Researcher: An aspartate ringed by the binder's basic side chains marks this site on a DUF6942 family protein from Gammaproteobacteria.

The target is: MSHLVGLGDSNFRLAIYIENRPPLDEYQNLMSLRPMQSGEISHIAQSTGNHWRKIFNVYAKLIDQLWPSAYNSWQDYRDHKLLQAGSQLALLFSKPDISVAGRIHVIAGKGYAAKLGYDIEKLSQPVVEGGKDFGVSVDQSLIVIPYLDYRQLSNAKIDLLVELIGQLTPSGQ

The starting nanobody, numbered sequentially, is: DVQLQESGGGLVQAGGSLRLSCAASGSDSEPYRAGWWRQAPGKEREFVARIKSDGTTRLADSVKGRFTISIDSAENTLALQMNRLKPEDTAVYYCFARAGGFYWGQGTQVTVSS

The predicted pose of the binder on its target:
């Protein structure tokens, strides 16, 4: 079993894998997967700047489209649920462990994915506008996407990503 | 729960047209996204078209200009109009809907002969 390092719910059904960590000692020294707390996303953004604020915003926007919630907005969801206990989501700094069934793996960044052995050119690419920026492995329940940056993962690409994740989602789930 | 049933598949000559329908039943949740994927023999399932409750659509590049997707939310009927069909369009076509959960139909065969 792989040792997981990151932020989120240990009972996750979807994880995004990202190469960098927030530039704060707590996260740089993190050695396990733990849930985030209310206010923690805001603290990271205030302490490190807009880069990490945008990462969490893109994540929240994706989930808002994928699994709409009872929260009034994606911002409310981001602040009160995203990556907390019970969210069933993770943001991982360690590599994917594809041996656990029922999980969807999303690797953010073509370069990072290649370092992990998931070369986008060896994966299935959707035949649709913007699809060449994505790589899909149905057998591994894994998707390589652009980095979590609004300019690289636009709203239109988030919309496509929702469809690709749906492809991996069994009926009734 | 939502149950989906495709219809309208069959055999057609290249250049012809078919109209697929997908009827939804069960569940009190209204779909907010619905669409079609297809799977040719020996190939992975591929995206075809999707429509959202606000009427916006997305189509695969291979079908743009030939296929049109529509939905009548009052009747819970999803349609895929397929024109100028090519042998490459031969596949099992699956409808899907997202309404609280993600649901798939059982598929309908479309065969385009040359």
């Amino acid at each position: 079993m792989s040792h997981l390092v990151g932020l989120g719910d240990s009972n996750f059904r979807l994880a995004i894998y990202i190469e960098n960590r927030p530039p704060l000692d707590e996260y740089q020294n993190l050695m396990s997967l733990r849930p985030m707390q209310s206010g923690e996303i805001s603290h990271i953004a205030q302490s490190t700047g807009n880069h990490w604020r945008k990462i969490f915003n893109v994540y929240a926007k994706l989930i808002d489209q994928l699994w709409p919630s009872a929260y009034n907005s994606w911002q409310d969801y981001r602040d009160h649920k995203l990556l907390q206990a019970g969210s069933q989501l993770a943001l991982l700094f360690s590599k994917p462990d594809i041996s656990v069934a029922g999980r969807i793996h999303v690797i953010a960044g073509k370069g990072y994915a290649a370092k992990l052995g998931y070369d986008i050119e060896k994966l299935s690419q959707p035949v649709v506008e913007g699809g060449k920026d994505f790589g899909v492995s149905v057998d591994q329940s894994l998707i390589v996407i652009p980095y979590l940056d609004y300019r690289q993962l636009s709203n239109a690409k988030i919309d496509l990503l929702v469809e690709l994740i749906g492809q991996l989602t069994p009926s009734g789930q | 729960d939502v149950q989906l049933q495709e219809s309208g598949g069959g055999l057609v000559q290249a250049g012809g047209s078919l109209r697929l329908s997908c009827a939804a039943s069960g569940s009190d949740s209204e779909p907010y996204r619905a669409g079609w994927w297809r799977q040719a023999p020996g190939k992975e399932r591929e995206f075809v078209a999707r429509i959202k409750s606000d009427g916006t659509t997305r189509l695969a590049d291979s079908v743009k200009g030939r296929f049109t997707i529509s939905i009548d939310s009052a009747e819970n009927t999803l349609a895929l109009q397929m024109n100028r069909l090519k042998p490459e369009d031969t596949a099992v076509y699956y409808c899907f809907a997202r309404a609280g959960g993600f649901y798939w139909g059982q598929g309908t065969q479309v065969t385009v002969s040359s």

Modeller: Every structure and binding effect here comes from computation, not measurement.

Researcher: The first round swaps binder Y to V at position 32, L to T at 59, F to L at 102 and Y to G at 103. Y32 touches target P68, L59 grazes target V128, and F102 and Y103 lie along the target's tail. True or false: binding changes very little.

Modeller: False; predicted binding deteriorates sharply, with no reliable pose. Losing aromatic surface may explain it, but no single swap can be blamed.

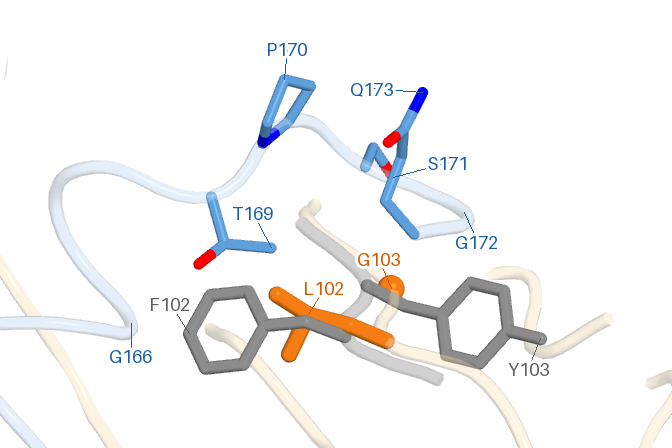
Swaps F to L at 102 and Y to G at 103, overlaid on the earlier pose near target G166 and G172, with old side chains gray, new ones orange and target residues blue. These views use one predicted model apiece and draw its polar contacts as dashes; only those that persist from model to model count as bonds in the text.

Researcher: Rate K to V at position 52 with R to W at 58: positive, negative or null? Both CDR2 residues form salt bridges with target D159, and R58 also contacts target V128, A156 and L160.

Modeller: Strongly negative, most likely. No dependable pose emerges, probably because uncharged replacements cannot pair with the aspartate.

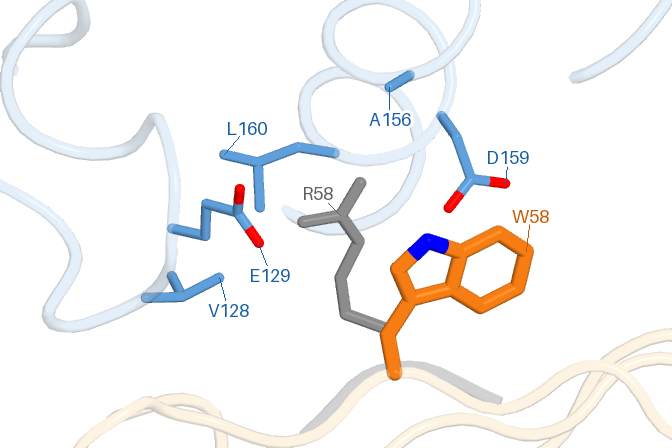
R to W at 58, overlaid on the earlier pose near target D159 and L160.

Researcher: Binder F96 rests against target E163. Would F to N at position 96 raise or lower binding?

Modeller: Neither; predicted binding holds, and the incumbent stays. Asparagine only brushes E163, whose salt bridge shifts from binder R50 to R98. The ring seems dispensable.

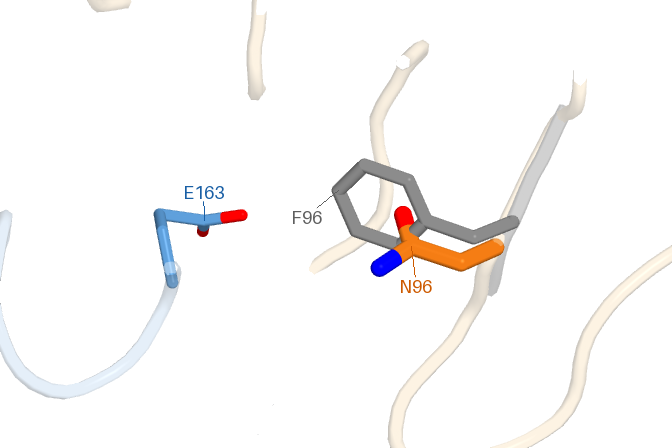
F to N at 96, beside target E163.

Researcher: Categorise G to E at position 100 with F to W at 102, in CDR3. G100 has no steady contact; F102 touches target G166 and T169 and pairs its backbone with target G172 and Q173.

Modeller: Affinity-enhancing, by a large predicted margin, so this becomes the incumbent. W102 keeps those contacts and adds target L66 and V162, while E100 has no steady partner. The larger ring plausibly covers more hydrophobic surface, though the swaps are not separated.

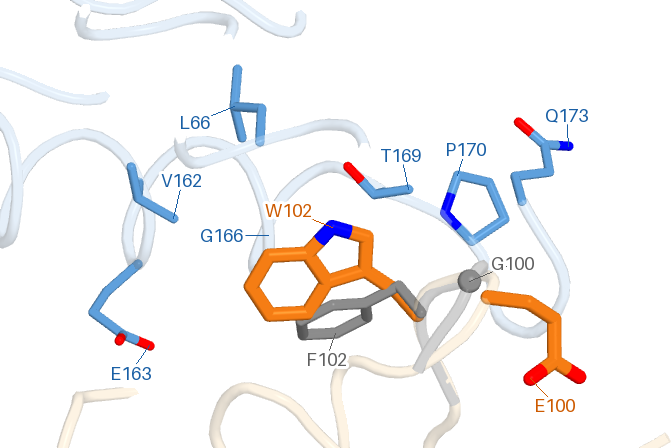
F to W at 102 and G to E at 100, with target L66, V162 and G166.

Researcher: Binder R58 contacts target A156, D159 and L160, and binder Y103 lies against target G172. Does R to K at position 58 with Y to L at 103 improve binding?

Modeller: No, modelled binding is much worse. Both replacements only skim the target. Arginine's reach, tyrosine's flat face or both may matter.

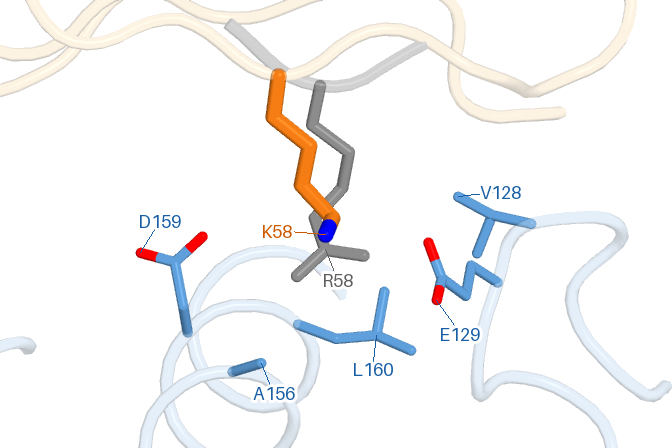
R to K at 58, near target V128, A156 and D159.

Researcher: Suppose W to N at position 102 replaces the ring lying on target L66, V162, G166 and T169. What happens?

Modeller: Binding is expected to weaken greatly, and the pose becomes uncertain. A small polar amide probably cannot cover that patch.

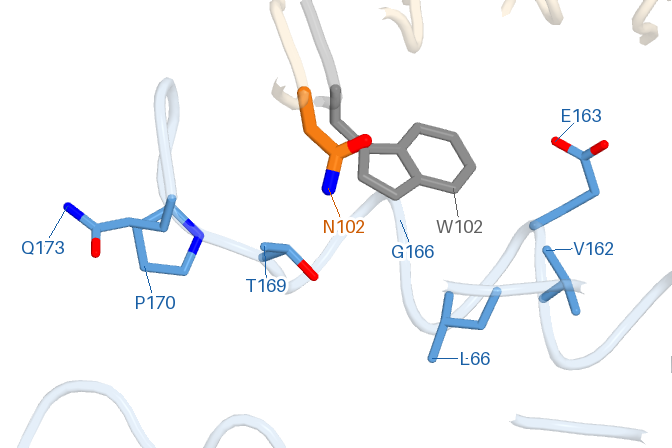
W to N at 102, near target L66, V162 and G166.

Researcher: Binder R98 hydrogen-bonds to the backbone of target L66, and binder G101 grazes target Q173. True or false: R to K at position 98 with G to P at 101 changes little.

Modeller: False; computed binding deteriorates. K98 keeps the bond and P101 meets target G172 and Q173, but binder W104 loses its packing against target Q167. Proline may constrain the loop unfavorably, though its effect is not isolated.

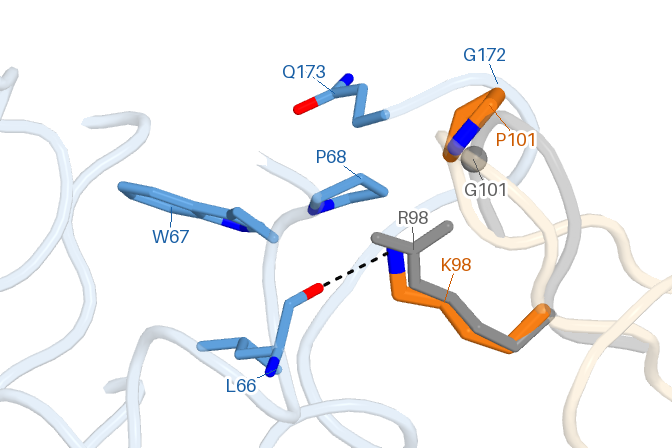
R to K at 98 and G to P at 101, with target L66, G172 and Q173.

Researcher: Rate R to L at position 98 alone, again replacing the arginine bonded to target L66.

Modeller: Strongly positive in the predictions, making a new incumbent. Leucine settles against target P68, and binder R45 gains a hydrogen bond to the backbone of target Q167. A nonpolar side chain likely suits the proline ring.

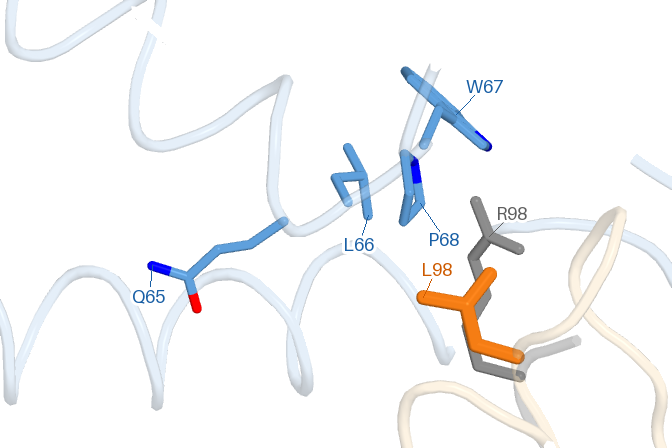
R to L at 98, beside target L66 and P68.

Researcher: Would Y to K at position 32 with T to I at 57 raise or lower binding? Y32 touches target P68; T57 has no steady contact.

Modeller: Neither; expected binding is about level, so the incumbent stays. K32 hydrogen-bonds to the target backbone at D64 and W67, perhaps offsetting lost packing on P68. I57 remains unengaged.

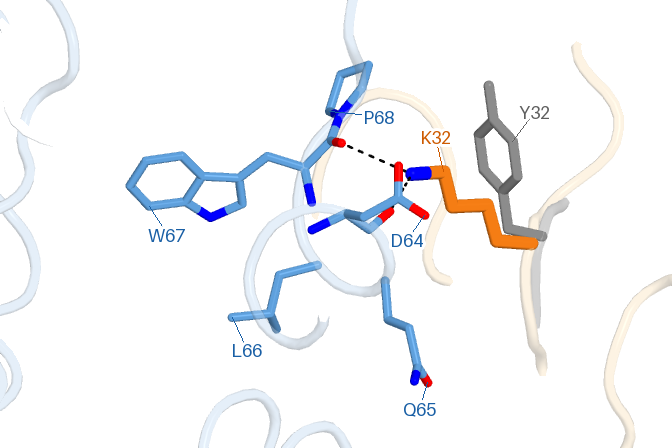
Y to K at 32, near target D64, W67 and P68.

Researcher: Categorise Y to A at position 32, T to I at 57, L to R at 98 and G to D at 101. Y32 and L98 touch target P68, G101 grazes target Q173, and T57 has no partner.

Modeller: Affinity-neutral, as modelled, and not carried forward. A32 and I57 make no steady contact. R98 reaches target Q65 and P68, while D101 hydrogen-bonds to target W67 and touches G172. These gains may compensate for losing leucine and tyrosine.

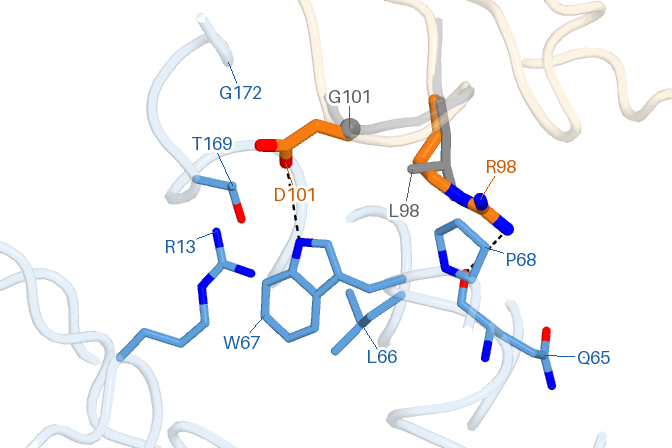
L to R at 98 and G to D at 101, with target Q65, W67, P68 and G172.

Researcher: Binder R50 forms salt bridges with target D159 and E163. Does R to K at position 50 improve binding?

Modeller: No, predicted binding is far worse, with no trustworthy pose. Charge alone seems insufficient; arginine's broad guanidinium group may span both acids in a way lysine cannot.

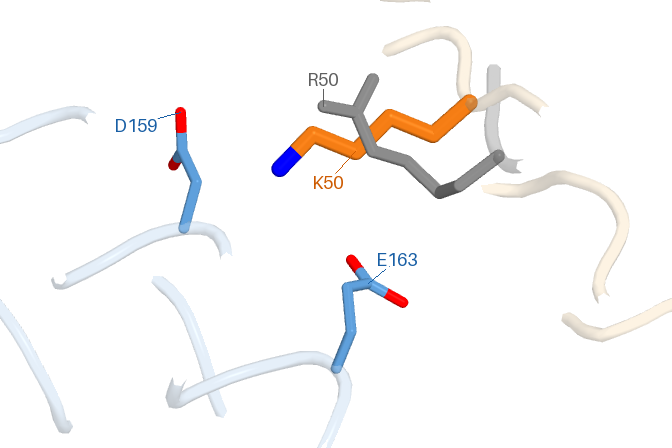
R to K at 50, with target D159 and E163.

Researcher: Suppose Y to W at position 32 comes with W to Q at 102. Y32 touches target P68, and W102 covers the patch around target L66 and V162. What happens?

Modeller: Binding is predicted to fall steeply, and no clear pose forms. As with asparagine, an amide at 102 is the likely cause, though W32 may contribute.

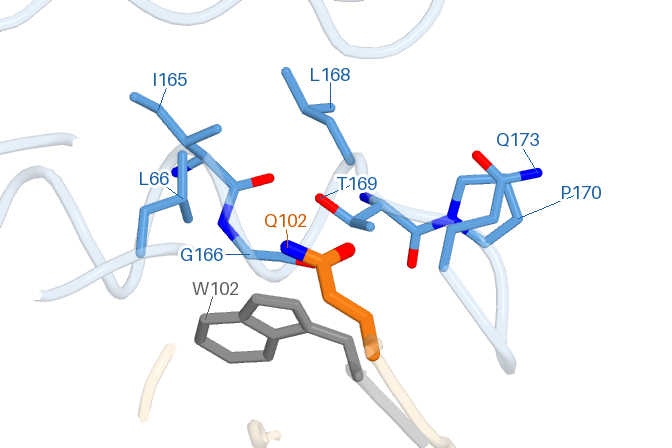
W to Q at 102, overlaid on the earlier pose near target L66, G166 and T169.

Researcher: True or false: L to N at position 98, replacing the leucine against target P68, changes little.

Modeller: False; modelled binding drops sharply, leaving no convincing pose. Asparagine is similar in size but polar, which suggests nonpolar packing matters here.

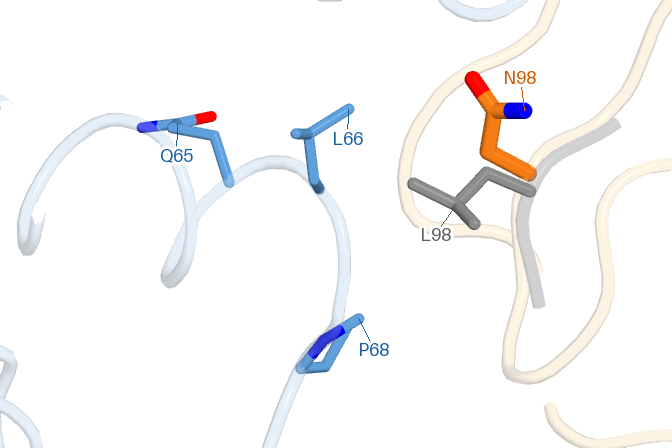
L to N at 98, near target Q65, L66 and P68.

Researcher: Rate D to I at position 28, Y to E at 32, L to N at 98 and G to D at 101. D28 has no steady contact, Y32 and L98 touch target P68, and G101 grazes target Q173.

Modeller: Strongly negative, by prediction. I28 stays free, E32 touches target P68, N98 bonds to the target backbone at Q65 and L66, and D101 pairs with target R13. However, binder R45 and R58 lose hydrogen bonds. The new polar contacts apparently cannot replace what is lost, including leucine's packing.

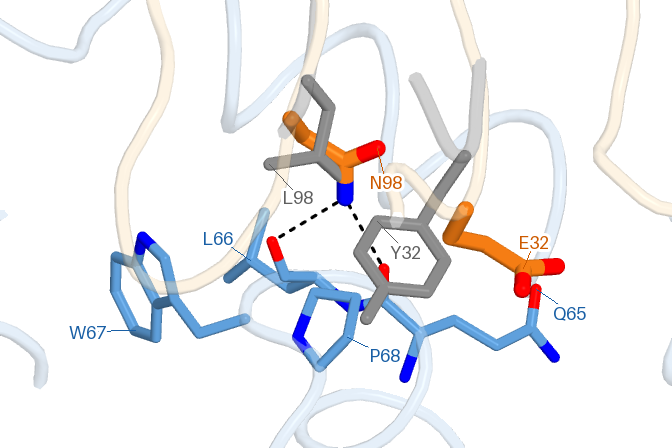
L to N at 98 and Y to E at 32, with target Q65, L66 and P68.

Researcher: Would D to I at position 28, E to S at 30, P to A at 31 and A to Y at 99 raise or lower binding? None of the originals steadily touches the target.

Modeller: Raise it, the predictions say, and all are kept. Y99 just brushes target P68 and the others remain unengaged, so contacts do not explain the gain.

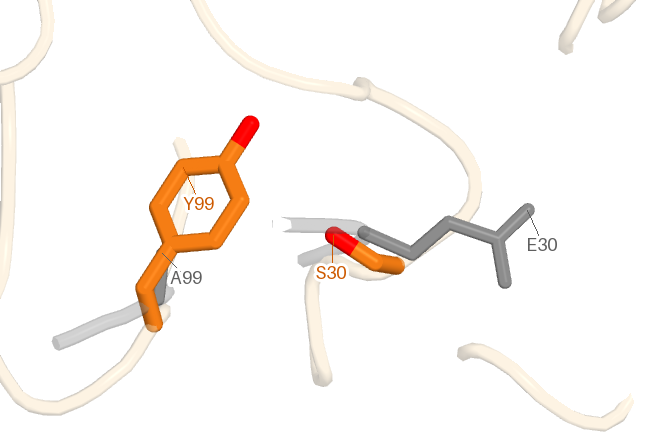
A to Y at 99 and E to S at 30, with no target residue near enough to draw.

Researcher: Which design is best overall?

Modeller: That incumbent, carrying I28, S30, A31, L98, Y99, E100 and W102. It is predicted to bind far better than the start, with a confidently modelled interface.

Its sequence is: DVQLQESGGGLVQAGGSLRLSCAASGSISSAYRAGWWRQAPGKEREFVARIKSDGTTRLADSVKGRFTISIDSAENTLALQMNRLKPEDTAVYYCFALYEGWYWGQGTQVTVSS

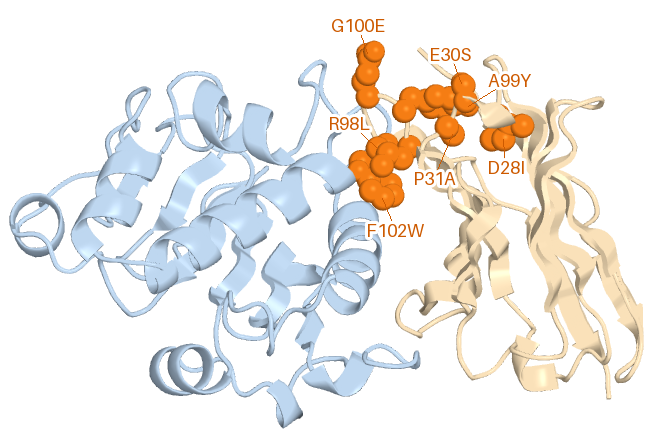
The final complex, with the target pale blue, the binder pale orange and side chains changed from the start as orange spheres.

Researcher: What does this target want from a binder?

Modeller: The predictions favor basic side chains facing target D159 and E163: binder R33, R50, K52 and R58, with arginine specifically at 50. They favor tryptophan at 102 over target L66 and V162, leucine at 98 against target P68, and keeping binder Y103 and W104 along the target's tail. Binder positions 32 and 96 appear more forgiving. They disfavor polar amides at 98 or 102, lysine at 50, and stripping positive charge from CDR2.